A phenylalanine on a strand, with methionine and valine nearby, marks the site explored here on an ArnR1-like winged helix-turn-helix domain-containing protein from a Thermoprotei archaeon.

The target, possibly one domain of that protein: MFMGNKVEESYKRFERYRALTYRFFRAYGALNILMLLELLGPASLLSEVARYTKGGAGLRLLEELGLVKRFKADRTEVVMLTDKGSRVARLLIQACDVILEGDRDG

The starting 74-residue minibinder, which meets it with two helices: QDEDETSEDFAEALGNARRMFYERFENGDPEDKKWLARRLRIILKALRKIAGAEAEEVIDEFLEELERLWEELQ

In silico complex, binder last:
Amino acid sequence: MFMGNKVEESYKRFERYRALTYRFFRAYGALNILMLLELLGPASLLSEVARYTKGGAGLRLLEELGLVKRFKADRTEVVMLTDKGSRVARLLIQACDVILEGDRDG
Amino acid sequence: QDEDETSEDFAEALGNARRMFYERFENGDPEDKKWLARRLRIILKALRKIAGAEAEEVIDEFLEELERLWEELQ
Repeated sequence: MFMGNKVEESYKRFERYRALTYRFFRAYGALNILMLLELLGPASLLSEVARYTKGGAGLRLLEELGLVKRFKADRTEVVMLTDKGSRVARLLIQACDVILEGDRDG
Repeated sequence: QDEDETSEDFAEALGNARRMFYERFENGDPEDKKWLARRLRIILKALRKIAGAEAEEVIDEFLEELERLWEELQ
């Protein structure tokens, strides 16, 4: 019982995160676009990331979560990271770097 | 569409962009610096077409700074 309660608490915490990460996995390109925006610099033209957001679901999710702001006039759209968006993108890139670096050195 | 909200969003976004630009610029080699400056200039000119009067001033200040940095790299 003692150990069962501790395990249950862990699963409850996980479920809060799982709901969020599941949204990212279902929104085509959201994580990739977020990382790409950080790598390209603080802002990008939509045309620079468009191939990674089929149907716009990824960008819509990023906007809904406050990770990007989108500004459009005529045929031009600029996508800009928010402070929160940049922080999340850097953490994601860092996680990817850890995976890739560990493989090289063992 | 809301003009006041959009202006505040622009100001916040431009401030974040300026901070992120300088972080990368300071850590880059000369070719990275040139690439960053050239690229950001293009984006800022596009944003200027979208911006209201208040954001235009901030964008113009940023463009002037980029021009100074570009000249230092030449």

All structures and binding effects here are computed, not measured. Each candidate modifies the parent sequence, the best design so far. Residues belong to the binder unless labelled as the target's.

## Candidate 1: Three acids and a histidine

M20 touches target P42 and L81, E23 pairs with target R90, R24 hydrogen-bonds to target E38's backbone, and L47 meets target F71, V78 and M80. Would you expect M20->E/E23->D/R24->H/L47->E to destabilise the complex?

Prediction: Yes, severely, and no reliable pose emerges. Burying acids against greasy surfaces is probably costly, because they must shed water.

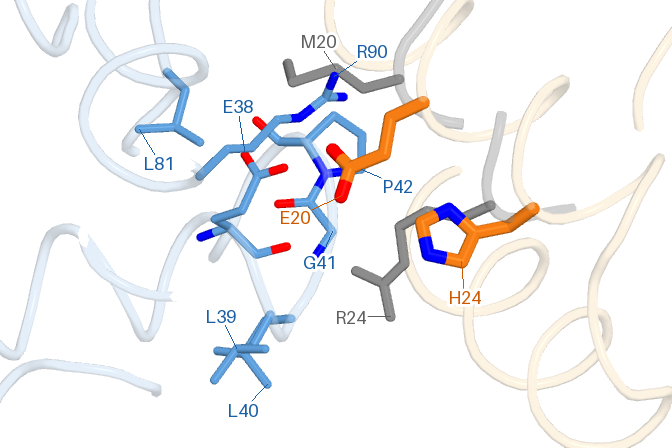
R24->H and M20->E near target E38, P42 and L81, with old side chains gray, new ones orange and target residues blue. The close-ups each come from a single predicted structure, whose polar contacts are dashed; only those that persist from model to model count as bonds in the text.

## Candidate 2: Reversing a charge

D9 forms a salt bridge with target K69, and F10 rests on target F71. Does D9->K/F10->L compromise binding?

Prediction: It doesn't; it strengthens it, and this becomes the parent sequence. K9 only grazes target K69 and F71, while L10 keeps the ring contact. E12 now pairs with target K69, which may compensate for the lost bridge.

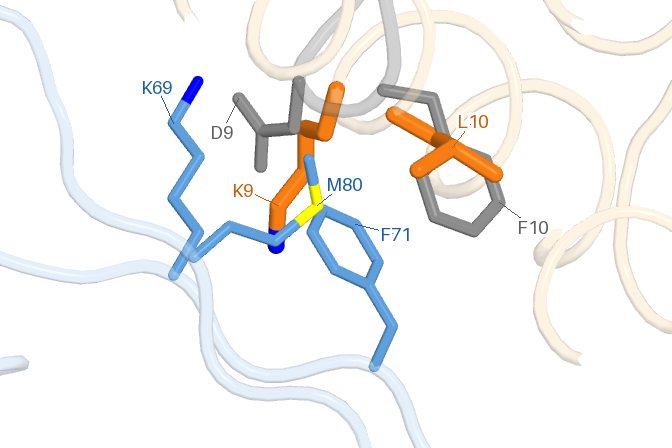
D9->K and F10->L beside target K69 and F71.

## Candidate 3: Along the first helix

L14 and F21 brush target M80 and P42 respectively, while E23 pairs with target R90 and R24 with target E38. In which direction does L14->Q/F21->Y/E23->D/R24->F push binding?

Prediction: Sharply downward, with no dependable pose. Phenylalanine cannot replace arginine's polar bonds, and the shorter aspartate may miss its partner.

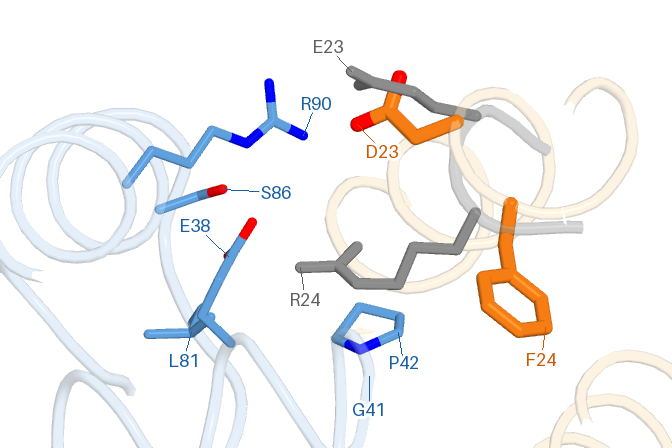
R24->F and E23->D near target E38 and R90.

## Candidate 4: Two tyrosines and an arginine

T6 skims target F71, E23 pairs with target R90, and R24 bonds to target E38 while sitting near that same arginine. Would you expect T6->Y/E23->R/R24->Y to destabilise the complex?

Prediction: No, it is likely stabilised, and all three substitutions carry forward. Y6 lies against target F71 and hydrogen-bonds to target K72's backbone. Y24 hydrogen-bonds to target E38 and covers target G41 and P42, while R23 bonds to target S86. The added packing may outweigh R23's repulsion from target R90.

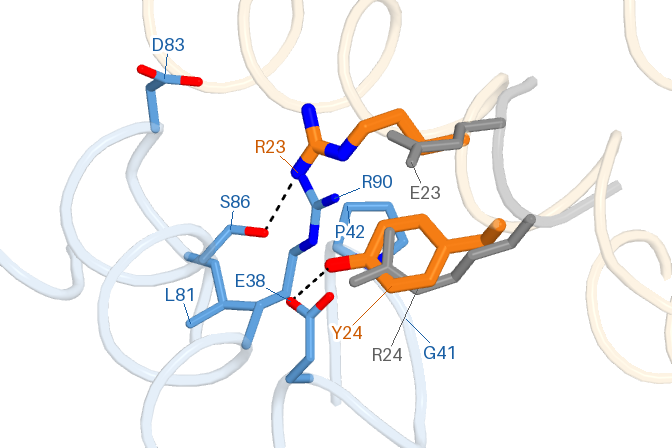
R24->Y and E23->R among target E38, P42, S86 and R90.

## Candidate 5: Rings in mid-helix

K9 grazes target F71, L14 contacts target M80, and A17 sits against target P42. Does K9->V/L14->Y/A17->F compromise binding?

Prediction: Yes, badly, leaving no trustworthy pose. Two rigid rings one helical turn apart may crowd the interface.

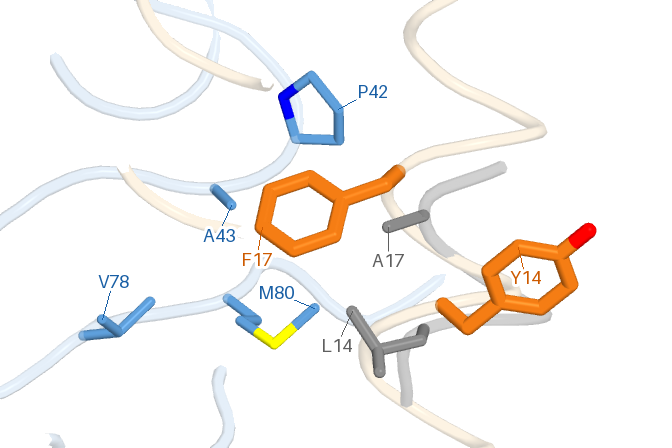
A17->F and L14->Y near target P42 and M80.

## Candidate 6: The second helix

R39 hydrogen-bonds to target S44 and the backbone of target L40 and A43, and pairs with target E48. I43 nestles against target A43, S44, L45 and V78. Which way does R39->Q/I43->W push binding?

Prediction: Steeply downward, without a convincing pose. Neutral glutamine cannot keep the salt bridge, and tryptophan may overfill isoleucine's space.

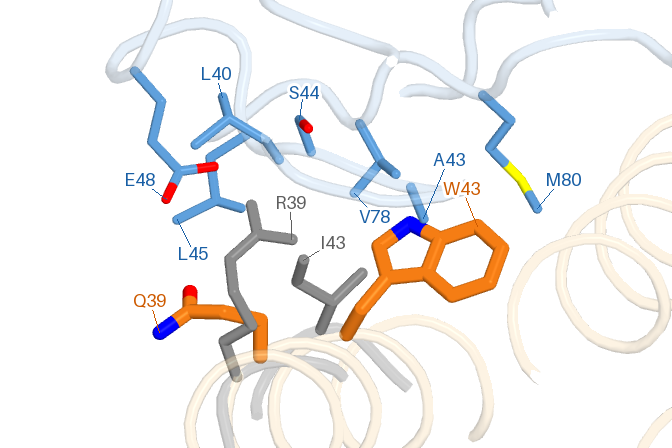
R39->Q and I43->W facing target S44, E48 and V78.

## Candidate 7: Trading places

R39 holds its polar network around target E48, while L47 touches target V78. Would you expect R39->L/L47->R to destabilise the complex?

Prediction: Yes, greatly, and the pose becomes uncertain. Composition is unchanged, so the likely problem is placement: a hydrocarbon facing polar groups, and a charge facing valine.

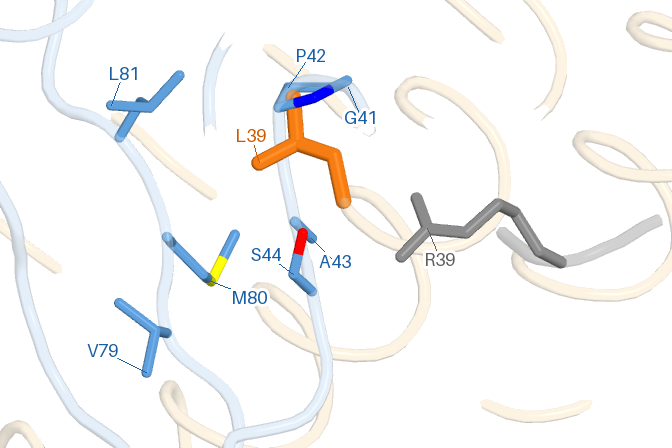
R39->L near target G41, P42, A43 and S44.

## Candidate 8: Four uncharged replacements

K9 brushes target F71, L10 and A13 lean on it, and A13 also meets target M80. R39 pairs with target E48. Does K9->Y/L10->M/A13->V/R39->Y compromise binding?

Prediction: Yes, heavily, with no credible pose. Losing R39 is again a suspect, though it never changes alone.

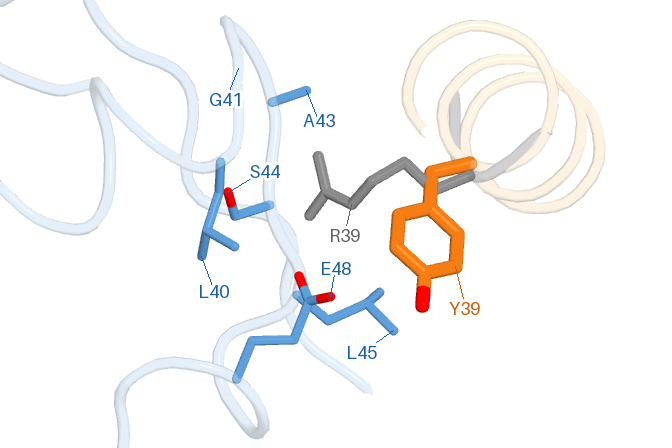
R39->Y beside target L40, S44 and E48.

## Candidate 9: Moving bulk

A17 touches target P42, M20 spans target P42, L81 and T82, and R23 hydrogen-bonds to target S86. In which direction does A17->L/M20->A/R23->K push binding?

Prediction: Far downward, and the binder cannot be placed reliably. Trimming methionine to alanine may leave a hollow over the target's proline.

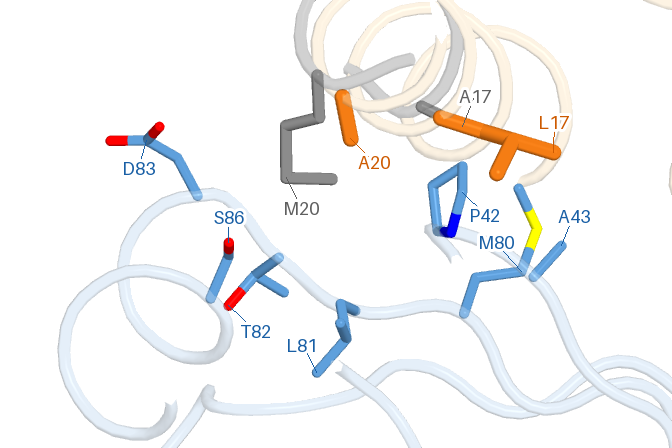
M20->A and A17->L near target P42, L81 and T82.

## Candidate 10: Two phenylalanines

A13 touches target F71 and M80, N16 has no lasting contact, and A17 and binder L40 meet target P42. Would you expect A13->F/N16->D/A17->L/L40->F to destabilise the complex?

Prediction: No, it is likely stabilised, giving a new parent sequence. F13 spreads across target K69, R70, F71, V78 and M80. D16 pairs with target K69, L17 meets target M80, and F40 covers target P42 and A43. R23 also gains a bridge to target D83. Fuller packing plausibly helps, though no substitution can claim sole credit. A17->L, shared with candidate 9, is evidently tolerable here.

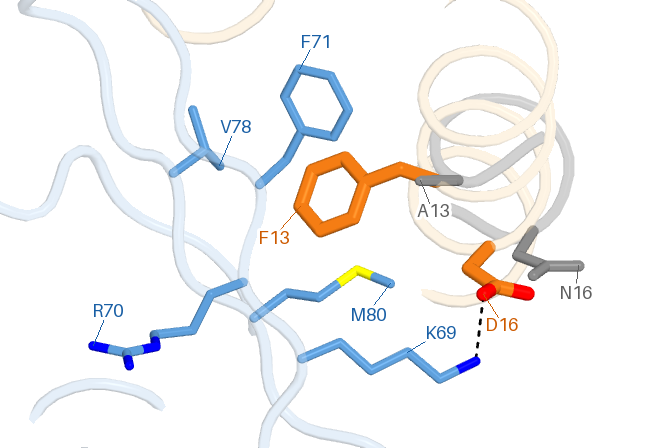
A13->F and N16->D against target K69, F71 and M80.

## Candidate 11: Rearranging the rings

F13 covers the patch around target F71, D16 pairs with target K69, Y24 hydrogen-bonds to target E38 and S86, and I43 contacts target A43, S44 and V78. Does F13->W/D16->F/Y24->L/I43->E compromise binding?

Prediction: Yes, severely, and no clear pose remains. Removing polar partners while pushing an acid toward valine could explain it.

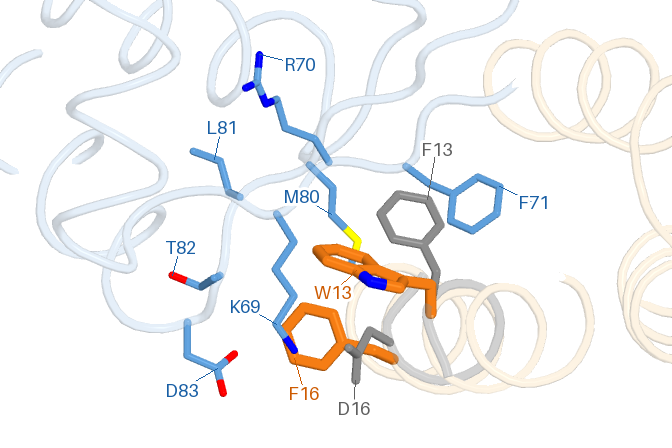
F13->W and D16->F near target K69, F71 and M80.

## Candidate 12: Similar chemistry, different shapes

F13 reaches across to target V78, R19 pairs with target D83, and M20 touches target P42 and T82. Which way does F13->M/R19->K/M20->I push binding?

Prediction: Downward. M13 keeps most of the ring's contacts but misses target V78, and K19 loses the salt bridge. I20 meets target P42, M80 and L81, apparently without making up the difference.

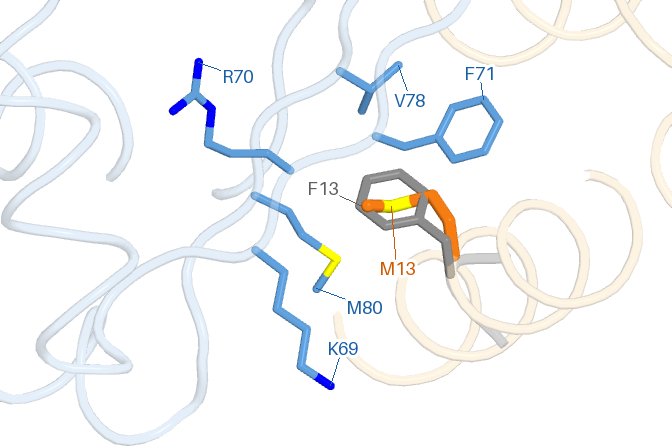
F13->M against target F71, V78 and M80.

## Candidate 13: A serine and an isomer

F13 and L47 both contact target V78, with F13 also covering target K69, R70, F71 and M80. Would you expect F13->S/L47->I to destabilise the complex?

Prediction: Yes, greatly. I47 retains its contact, while S13 still touches target F71 and M80 and hydrogen-bonds to target K69. D16 loses its bridge to that lysine. Reduced coverage and the broken pair are the likely costs.

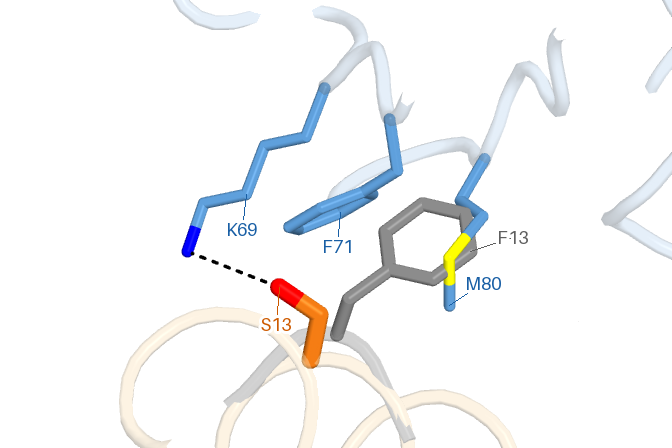
F13->S beside target K69, F71 and M80.

## Candidate 14: Two asparagines

K9 skims target F71, and L10 rests against it. Does K9->N/L10->N compromise binding?

Prediction: Yes, substantially. N9 makes no lasting contact, but N10 still meets the ring, so contacts hardly explain a drop this large. Asparagine's polarity and low helix propensity may contribute.

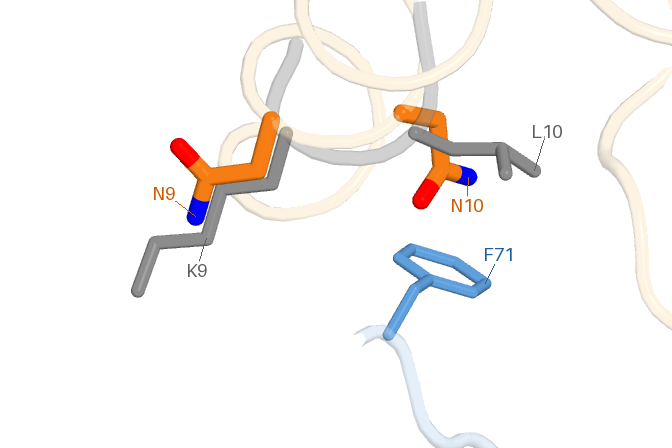
L10->N and K9->N beside target F71.

## Candidate 15: Across both helices

D16 pairs with target K69, and R23 with target D83. W35 lies on target L40 and hydrogen-bonds to its backbone, while L44 has no persistent target contact. In which direction does D16->M/R23->E/W35->F/L44->A push binding?

Prediction: Sharply downward, with no reliable pose. The replacements cannot reproduce those polar bonds, and A44 may loosen the binder's own fold.

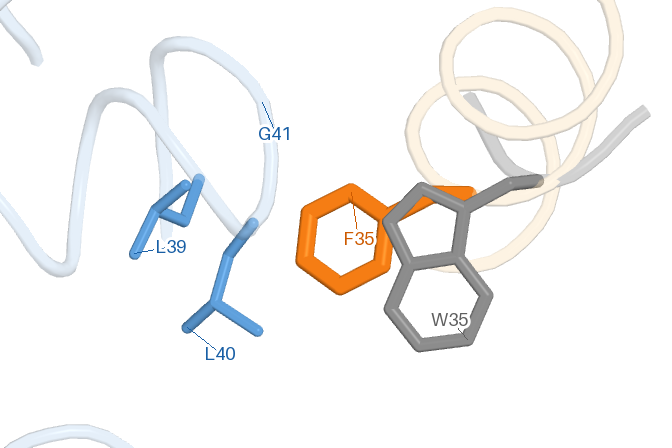
W35->F near target L39, L40 and G41.

## Candidate 16: Glancing contacts

L36 brushes target G41 and P42, and A46 grazes target L45 and T76. Would you expect L36->N/A46->G to destabilise the complex?

Prediction: Yes, it is likely destabilised. Contacts remain faint and explain little. Asparagine and glycine both favor helices less than the residues they replace, so the second helix may suffer.

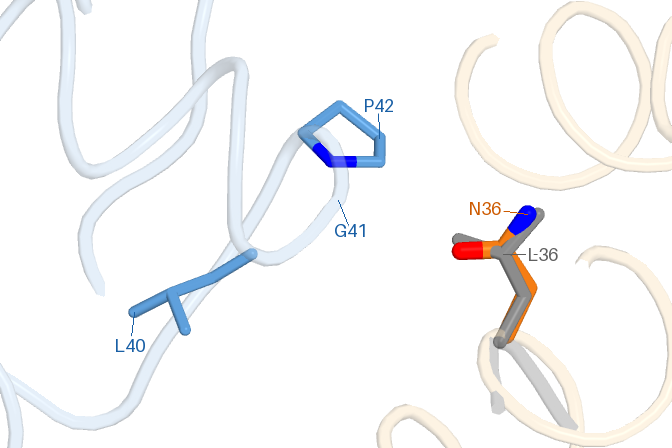
L36->N near target L40, G41 and P42.

## Candidate 17: Leucine and threonine

Y24 hydrogen-bonds to target E38 and S86 and covers target P42, while I42 just reaches target L45. Does Y24->L/I42->T compromise binding?

Prediction: Yes, severely. L24 keeps the proline contact but loses the hydrogen bonds, and R19's bridge to target D83 disappears. T42 still brushes target L45, making the missing tyrosine the likelier cause.

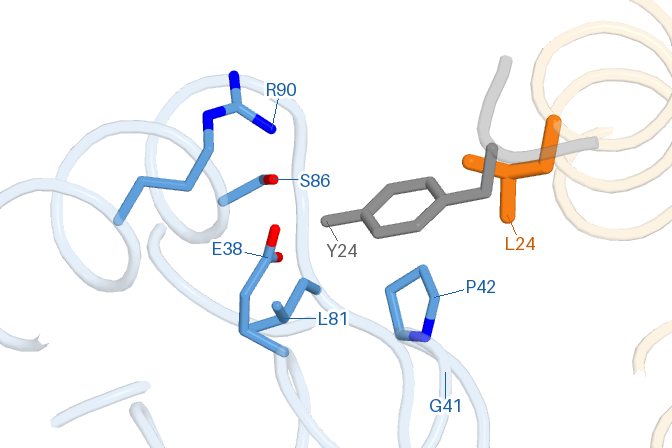
Y24->L among target E38, P42 and S86.

## What this target wants

Candidate 10 is the overall best, predicted to bind far better than the start. It carries T6->Y/D9->K/F10->L/A13->F/N16->D/A17->L/E23->R/R24->Y/L40->F.

Its sequence: QDEDEYSEKLAEFLGDLRRMFYRYFENGDPEDKKWLARRFRIILKALRKIAGAEAEEVIDEFLEELERLWEELQ

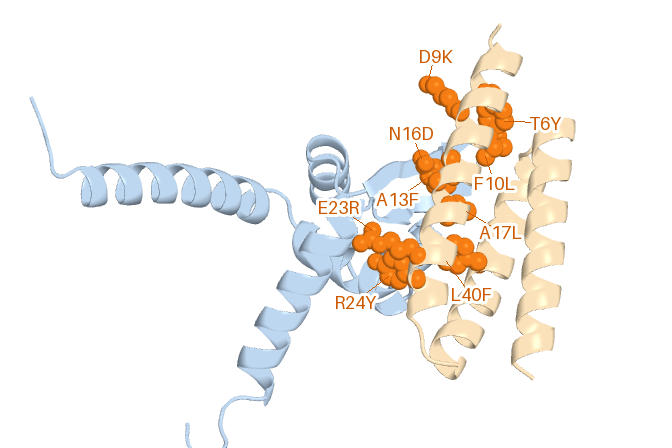
The final complex, with the target pale blue, the binder pale orange and substituted side chains as orange spheres.

The predictions favor broad hydrophobic coverage of the strands bearing target F71, V78 and M80. Phenylalanine at position 13 spans that surface, surrounded by Y6, L10, L17, I43, L47 and I50. Around target P42, they favor M20, F40 and a tyrosine at 24, whose ring packs while its hydroxyl can hydrogen-bond.

They also favor matched polar partners: an acid at 16 for target K69, arginines at 19 and 23 for target D83, arginine at 39 for target E48, and tryptophan at 35 for target L40's backbone.

Because substitutions come in groups, these individual preferences remain inferences. Taken together, the predictions argue against charges at hydrophobic positions 20, 43 and 47, shrinking F13, replacing Y24 or R39, and putting asparagine or glycine into the helices, even where contact with the target is light.